Scientist: The target is a bacterial DUF4145 domain-containing protein, and the site spans several helices and nearby loops. The binder is an antibody Fv, numbered sequentially along each chain.

Target sequence: MLNQPSPDFSLIIKDNEKTAAQALSDGQFVQTYLLVHSLIEALLRHFLQISDEKNISFDKLIQKYRVYLDQMGYTIPTFLDELTQFNRRRNRIVHQLWRKGHSYTNLQAEPAARGAVIMYSLLIEWLETYDPAITQIGFRLDEGI

Starting binder: VH: QVQLVQSGAEVKKPGSSVKVSCKASGGSSILLRFSWVRQAPGQGLEWMGSIYVIDGTTNYAQKFQGRVTITADESTSTAYMELSSLRSEDTAVYYCARDYHRRLPHWGQGTLVTVSS VL: DIQMTQSPSSVSASVGDRVTITCRASQGVGKFVNWYQQKPGKAPKLLIYAANILRSGVPSRFSGSGSGTDFTLTISSLQPEDFATYYCQQTVDGSTFGQGTKVEIK

Backbone model:
């Protein structure tokens, strides 16, 4: 009841997860990275119950997640510092696309895109420990469960 | 509906190596992590190591460090485990498992490796 | 490596009995403990993850509890199909399985 999103939210998450998986398979690394960044933001907002009308930066979401874990006495994942670097990389990729040929930007994004997928999986793993229902609405890049 | 199919049983001599394959099908197109677990006859489960498929990052149990090599081929969705310098106590069923968010929800059928002189 | 110690090594029980299996970690593992069921000749089957979260499709007579170093798997009313060996697994640092607990039906 507390975590029931609008009917459109689950559809949007599942559709974008499918799109991100296809993009990675097709070697579309910039698209993969940007989609996964948006999915991580949606996941944090959902878990922290932050209104979709609030304009909160990605770095602020990471800070709110850390504060939440401290307040609840939960284990703090070691990858939180990596989330900050992930956001900085996303900002660079977005701003550099317009200066360089598309192939260089896509090629440069490959390690970041692959790392983003791992980071998304790790974040789901940690959040599911505290809210197992998140995988019912989406946030399941792999259908293995 | 993830399915994991492993290569067939093998008989090996002491001192040799074995490489077991594990092909994944079904489920999501992204296969993030595999673990390898073995079980000697009449014994418990023993985790050997894991791999993140998309970047090749591995983690090995200390007991197997230096003897085990886990690899993956993302294009064929196949993981491999190679164990070298085989001894008779390495006789076991070797399982691959889909390692999903710190748990192993899907397992291969197992591969019996028998080490005998 | 983190050691996982299960007890008892085996238990004999009748259909309908409550069965309790414990698992102790050599150091704190938070809630990162899973439980598996294995029948002879078969691969293990995941029952519980994150100490107390029941995998979809697992009967509700199975439950898990614990945090830190002490963990429990409970079968509230043993059924004939529950005859198996049960393993705990820590997943904080690599992974380690307990040695197993064999549940036998009298």
């Amino acid at each position: 009841m507390l975590n029931q999103p609008s009917p459109d939210f689950s559809l949007i998450i599942k559709d974008n997860e499918k799109t991100a998986a296809q993009a990675l398979s097709d070697g579309q690394f910039v698209q993969t990275y940007l989609l996964v960044h948006s999915l991580i933001e949606a996941l944090l907002r959902h878990f922290l119950q932050i209104s979709d009308e609030k304009n909160i930066s990605f770095d602020k979401l990471i800070q709110k997640y850390r504060v939440y874990l401290d307040q609840m006495g939960y284990t703090i994942p070691t990858f939180l510092d990596e989330l900050t670097q992930f956001n900085r990389r996303r900002n660079r990729i977005v701003h550099q696309l317009w200066r360089k040929g598309h192939s260089y930007t896509n090629l440069q994004a490959e390690p970041a895109a692959r790392g983003a997928v791992i980071m998304y999986s790790l974040l789901i793993e940690w959040l599911e420990t505290y809210d197992p229902a998140i995988t019912q609405i989406g946030f399941r890049l792999d259908e293995g469960i | 509906q993830v399915q994991l199919v492993q290569s067939g049983a093998e008989v090996k001599k002491p001192g040799s190596s074995v490489k077991v394959s594990c092909k994944a099908s079904g489920g999501s197109s992204i296969l993030l992590r595999f673990s390898w677990v073995r079980q000697a006859p009449g014994q418990g489960l023993e985790w050997m190591g894991s791999i993140y498929v998309i970047d090749g990052t591995t983690n090995y149990a200390q007991k197997f460090q230096g003897r085990v090599t886990i690899t993956a081929d993302e294009s064929t969705s196949t993981a491999y485990m190679e164990l070298s310098s085989l001894r008779s106590e390495d006789t076991a069923v070797y399982y691959c498992a889909r390692d999903y968010h710190r748990r192993l929800p899907h397992w291969g059928q197992g591969t019996l490796v028998t080490v005998s002189s | 490596d983190i050691q996982m110690t299960q007890s008892p090594s085996s238990v004999s029980a009748s259909v309908g009995d409550r069965v309790t299996i414990t698992c102790r970690a050599s150091q704190g593992v938070g809630k990162f403990v899973n439980w598996y069921q294995q029948k002879p000749g078969k691969a293990p089957k995941l029952l519980i993850y994150a100490a107390n979260i029941l995998r979809s499709g697992v009967p509700s007579r199975f439950s898990g509890s614990g945090s830190g170093t002490d963990f429990t798997l409970t079968i509230s009313s043993l059924q004939p199909e529950d005859f198996a060996t049960y393993y705990c697994q820590q997943t904080v640092d690599g992974s380690t399985f307990g040695q197993g607990t064999k549940v036998e039906i009298k």

Colleague: All structures and binding effects here are computed by a prediction model rather than measured. The starting binder has no reliably predicted position on the target.

Scientist: Would heavy-chain I54V strengthen its grip?

Colleague: No, predicted binding stays roughly where it was. The mutation shortens a branched hydrophobic side chain in CDR-H2. Neither version docks convincingly, so there are no contacts to interpret. The starting design remains the parent sequence, the best so far and the one each step builds on.

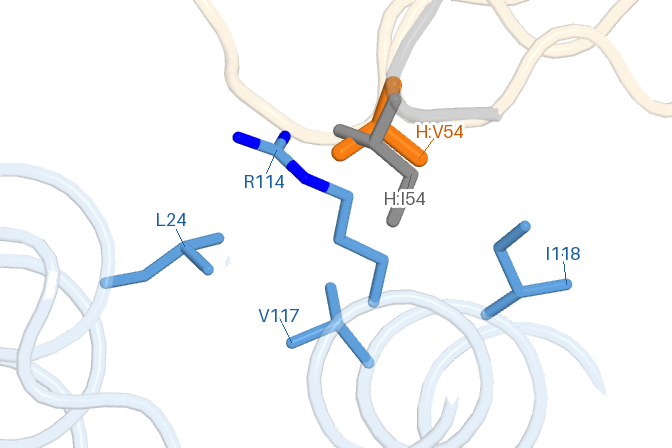
Heavy-chain I54V, with the old side chain gray, the new one orange, and target Leu24, Arg114, Val117 and Ile118 blue. In every panel, a dashed line is a polar contact in that particular model; the text counts only contacts that most of the models share.

Scientist: Should I prioritize heavy-chain D55N + light-chain K31R?

Colleague: Yes, predicted binding rises, and a credible pose appears. Light-chain Arg31 in CDR-L1 rests against target Thr129 and hydrogen-bonds to its backbone, something arginine's guanidinium group does well. Heavy-chain Asn55, replacing a negative charge in CDR-H2, only grazes target Arg114 and Ile118. Either mutation could be responsible, and both enter the parent sequence.

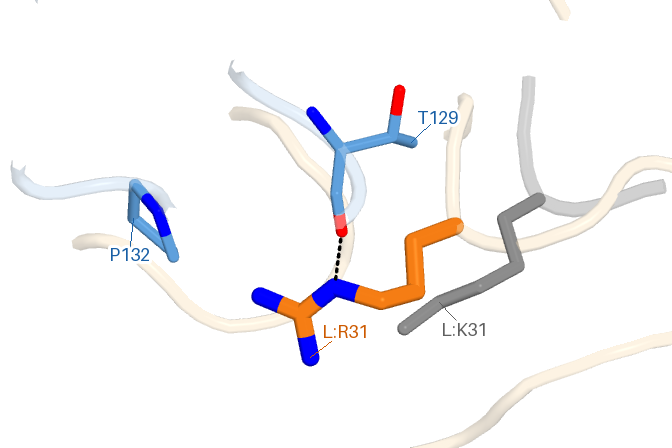
Light-chain K31R with target Thr129 and Pro132.

Scientist: True or false: heavy-chain S29T + I30T strengthens binding.

Colleague: False; modelled binding is essentially unchanged. In CDR-H1, heavy-chain Ser29 touches target Asp142, while heavy-chain Ile30 sits against target Ala21, Leu24, Val117 and Leu141. As threonines, the first has no lasting contact and the second just brushes target Leu24 and Asp142. The contacts don't explain why this costs so little. Neither mutation is kept.

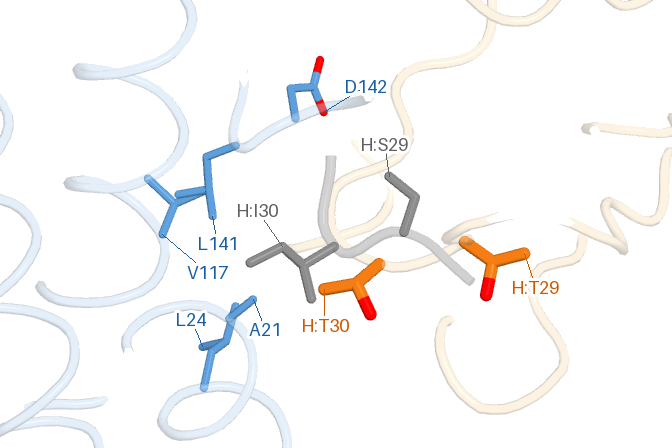
Heavy-chain S29T + I30T with target Ala21, Leu24, Val117, Leu141 and Asp142.

Scientist: Would heavy-chain Y52I + light-chain R31G tighten the grip?

Colleague: No, the predicted grip is far weaker, and the pose becomes uncertain. This step removes both the CDR-H2 ring lying on target Ile118 and the arginine bonded to target Thr129. Either loss could matter, and the parent sequence stands.

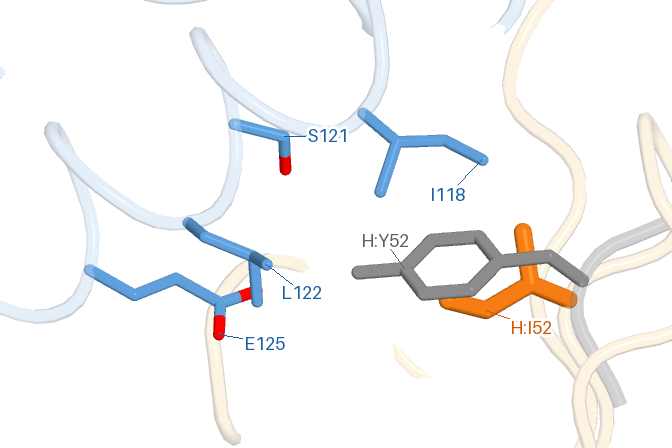
Heavy-chain Y52I with target Ile118, Ser121, Leu122 and Glu125.

Scientist: Is heavy-chain Y100N + light-chain R31Y worth prioritizing?

Colleague: No, expected binding falls. Heavy-chain Tyr100 in CDR-H3 lies against target Asp142 and Ile145 and hydrogen-bonds to that aspartate's backbone. Asparagine may be too small to substitute, and light-chain Tyr31 may miss arginine's bond to target Thr129. Without a dependable pose, both ideas are guesses. The pair is dropped.

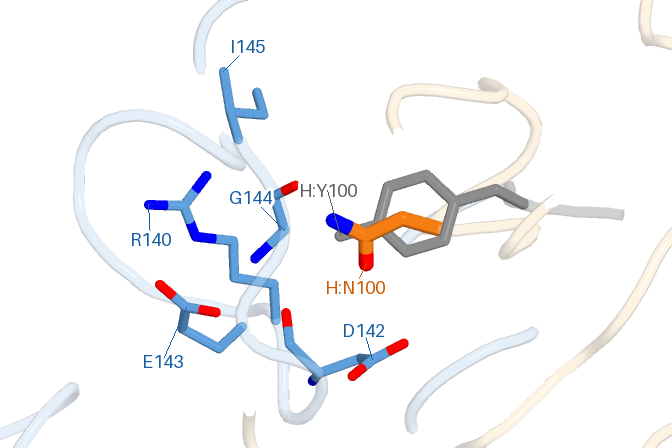
Heavy-chain Y100N with target Arg140, Asp142, Glu143, Gly144 and Ile145.

Scientist: True or false: heavy-chain S28T improves binding.

Colleague: False; computed binding hardly moves. This CDR-H1 serine only skims target Asp142, and threonine finds no consistent partner, suggesting a peripheral position. Serine stays.

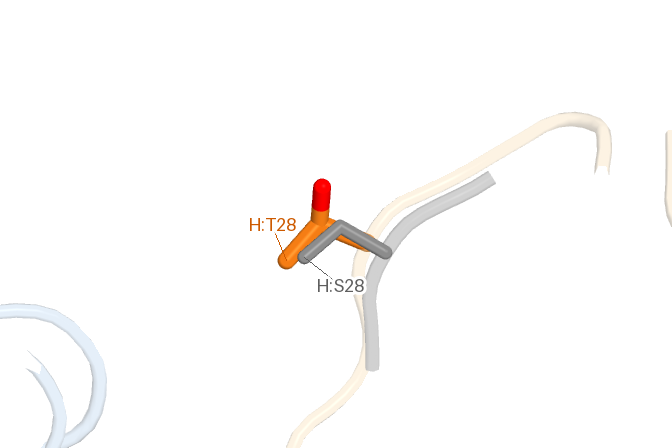
Heavy-chain S28T, with no target residue near enough to draw.

Scientist: Would light-chain V92F strengthen the hold?

Colleague: Yes, it strengthens predicted binding. Light-chain Val92 in CDR-L3 makes no sustained contact, whereas phenylalanine reaches target Thr75 and Trp126. The larger ring plausibly covers surface that valine cannot. Heavy-chain His101 also gains a hydrogen bond to target Glu128. The mutation joins the parent sequence.

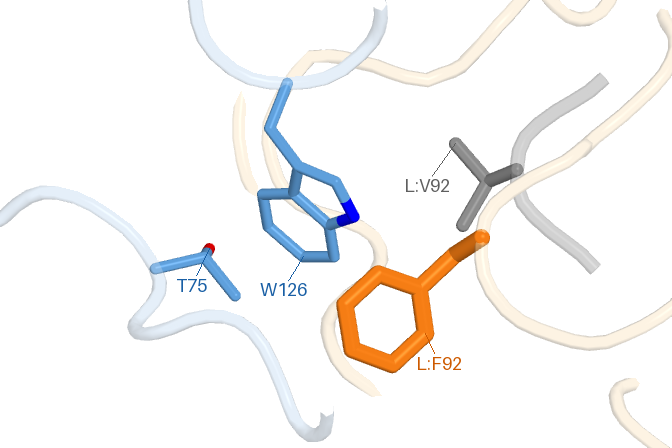
Light-chain V92F with target Thr75 and Trp126.

Scientist: Should heavy-chain Y52L + R98G be high on my list?

Colleague: No, predicted binding falls sharply, and the binder has no clear placement. The ring on target Ile118 goes again, along with the salt bridge from heavy-chain Arg98 to target Asp142. Glycine might also loosen CDR-H3. These effects can't be separated, and neither mutation carries forward.

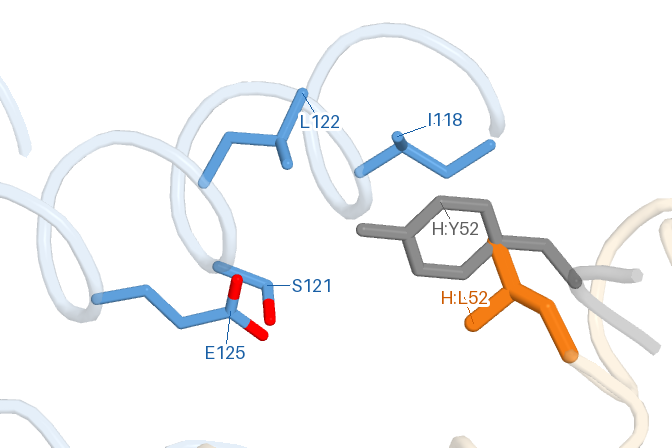
Heavy-chain Y52L with target Ile118, Ser121, Leu122 and Glu125.

Scientist: True or false: light-chain F92Y strengthens binding.

Colleague: False; the prediction is about the same. Tyrosine keeps a ring against target Trp126 and hydrogen-bonds to target Thr75, but heavy-chain His101 loses its bond to target Glu128. The gain and loss may cancel. The parent sequence keeps phenylalanine.

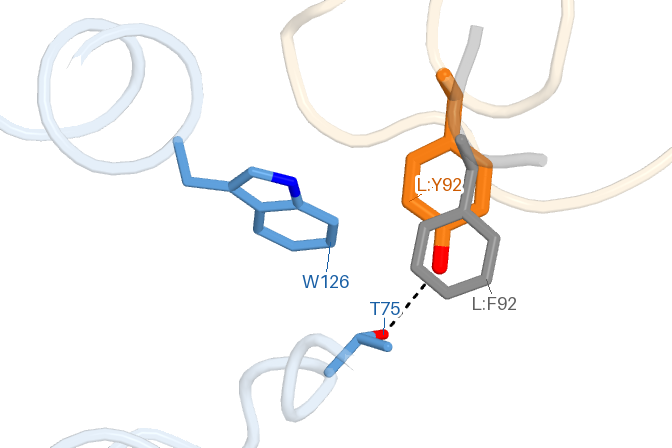
Light-chain F92Y with target Thr75 and Trp126.

Scientist: Would heavy-chain I30L improve the grip?

Colleague: Yes, modelled binding strengthens. In the current parent sequence, isoleucine contacts target Ala21, Leu24 and Val117. Leucine meets target Leu141 instead, and heavy-chain Leu31 loses contact with target Ser121. Leucine's different branching may suit this hydrophobic patch, though the contacts alone don't explain the gain. It is kept.

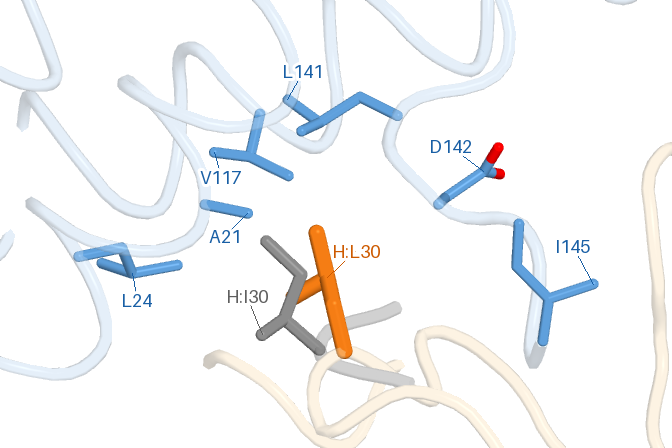
Heavy-chain I30L with target Ala21, Leu24, Val117 and Leu141.

Scientist: Should I prioritize light-chain F32L?

Colleague: No, expected binding drops steeply. Light-chain Phe32 in CDR-L1 nestles against target Trp126 and Thr129, and with leucine no trustworthy pose remains. As this is the only mutation, the broad, flat ring probably supplies a fit that hydrophobicity alone cannot. Phenylalanine stays.

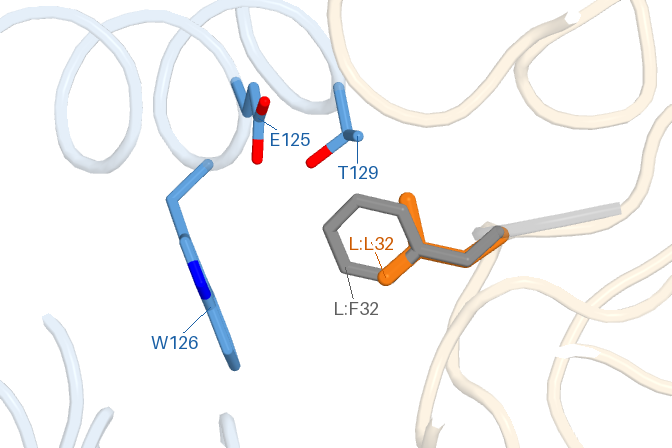
Light-chain F32L laid onto the earlier design's pose, with target Glu125, Trp126 and Thr129.

Scientist: True or false: heavy-chain H101L + light-chain I53T strengthens binding.

Colleague: True, predicted binding improves. Heavy-chain Leu101 in CDR-H3 retains histidine's packing against target Ile124 and Glu125 but gives up hydrogen bonds to target Glu128 and Asp142. In CDR-L2, light-chain Thr53 only grazes target Pro132, where isoleucine sits snugly. Perhaps those hydrogen bonds barely repay the cost of displacing water, but the contacts offer no clear explanation, and neither mutation is isolated. Both enter the parent sequence.

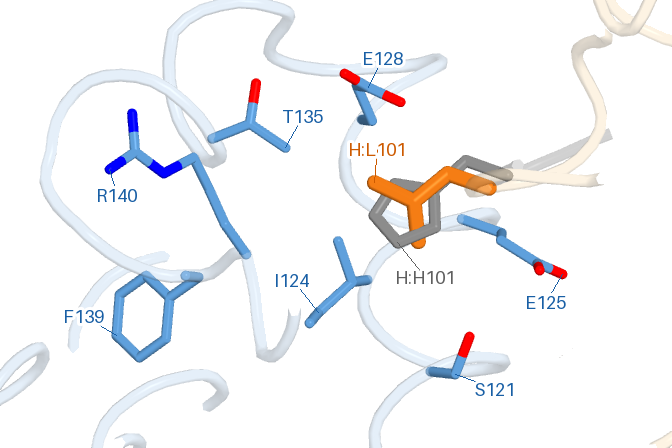
Heavy-chain H101L with target Ser121, Ile124, Glu125 and Glu128.

Scientist: Would heavy-chain S29F strengthen the grip?

Colleague: No, it weakens the computed grip. Neither side chain holds a target contact, so the effect looks indirect, perhaps from the bulky ring rearranging CDR-H1. Heavy-chain Leu30 trades target Leu141 for Leu24, heavy-chain Leu31 picks up target Asp142, and heavy-chain Glu74 in the framework loses its salt bridge to target Arg114. Serine is retained.

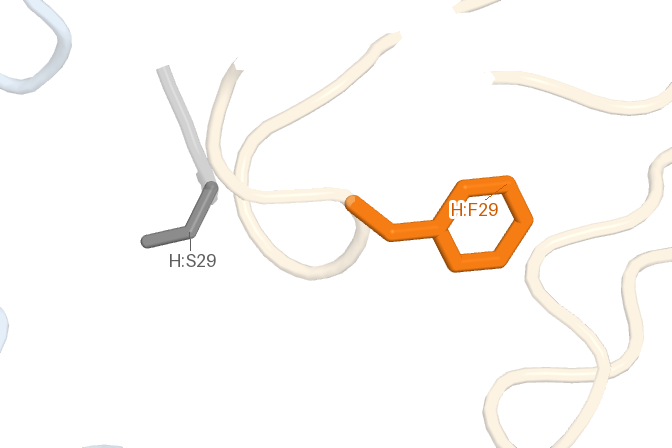
Heavy-chain S29F with the old binder laid onto the new pose and no target residue near enough to draw.

Scientist: Does heavy-chain R33S + I54V deserve priority?

Colleague: No, predicted binding is much poorer. Serine loses the CDR-H1 salt bridge from heavy-chain Arg33 to target Glu125. Heavy-chain Val54 keeps a backbone hydrogen bond to target Arg114 and contact with Arg114 and Ile118, but misses target Val117. The pose shifts, separating heavy-chain Leu30 from target Leu141, heavy-chain Tyr100 from target Asp142, and light-chain Phe92 from target Thr75. The salt bridge is a plausible cause, but the earlier neutral result for I54V comes from a binder with an uncertain pose, so valine isn't cleared. Both are dropped.

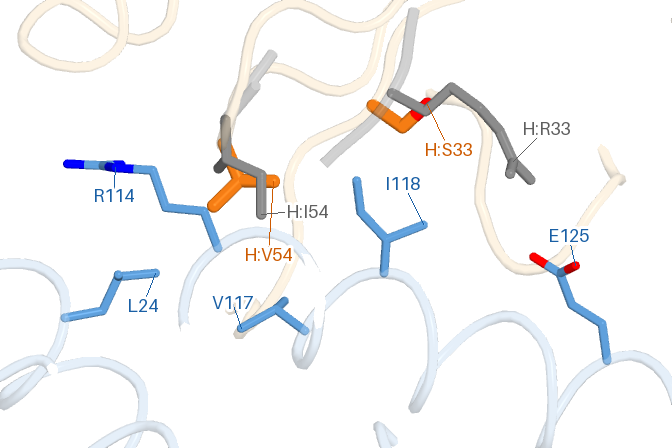
Heavy-chain R33S + I54V with target Leu24, Arg114, Val117, Ile118 and Glu125.

Scientist: True or false: heavy-chain R33N + Y100D strengthens binding.

Colleague: False; modelled binding gets weaker, in a different pose. The original residues' salt bridge to target Glu125 and packing against target Asp142 disappear. Heavy-chain Asn33 merely brushes target Arg89, and heavy-chain Asp100 skims target Gly115. Removing a positive charge and adding a negative one probably suits this acidic site poorly. The parent sequence is unchanged.

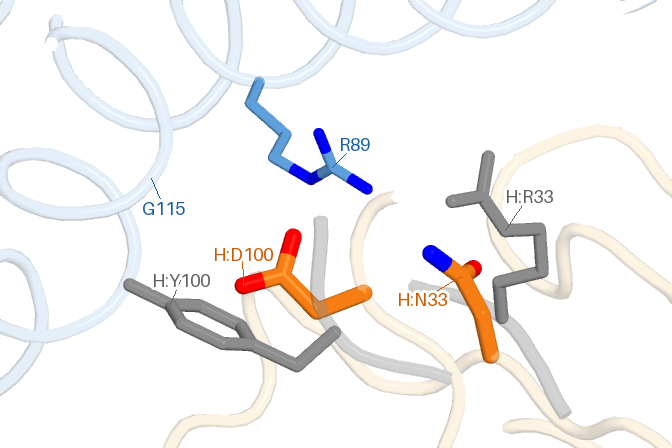
Heavy-chain R33N + Y100D with the old binder laid onto the new pose, beside target Arg89 and Gly115.

Scientist: Which design comes out best overall?

Colleague: The one carrying heavy-chain I30L + D55N + H101L and light-chain K31R + I53T + V92F. It has a confidently modelled interface and is predicted to bind far better than the start.

Final binder: VH: QVQLVQSGAEVKKPGSSVKVSCKASGGSSLLLRFSWVRQAPGQGLEWMGSIYVINGTTNYAQKFQGRVTITADESTSTAYMELSSLRSEDTAVYYCARDYLRRLPHWGQGTLVTVSS VL: DIQMTQSPSSVSASVGDRVTITCRASQGVGRFVNWYQQKPGKAPKLLIYAANTLRSGVPSRFSGSGSGTDFTLTISSLQPEDFATYYCQQTFDGSTFGQGTKVEIK

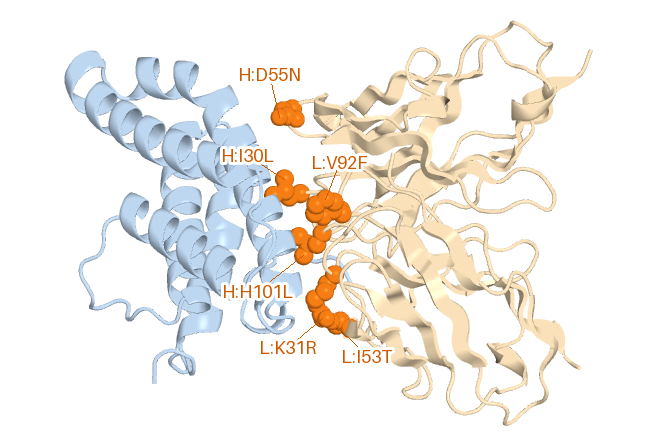
The final complex, with the target pale blue, the binder pale orange, and side chains that differ from the start as orange spheres.

Scientist: So what does this target want from a binder?

Colleague: The predictions favor matched charges alongside hydrophobic packing. Heavy-chain Arg33 and Arg102 pair with target Glu125, heavy-chain Arg98 with target Asp142, heavy-chain Arg103 with target Glu128, and heavy-chain Glu74 with target Arg114, although no step tests these bridges singly.

Around target Trp126 they favor aromatic rings: phenylalanine at light-chain 32, and phenylalanine or tyrosine at light-chain 92. Nearby, light-chain Arg31 bonds to the backbone of target Thr129. Leucine suits heavy-chain 30, against target Ala21 and Leu141, and fits heavy-chain 101, against target Ile124. Heavy-chain Tyr52, Ile54 and Asn55 cover target Ile118.

The predictions argue against leucine at light-chain 32, a bulky ring at heavy-chain 29, and paired mutations that strip out interface arginines, with or without the contacting tyrosines.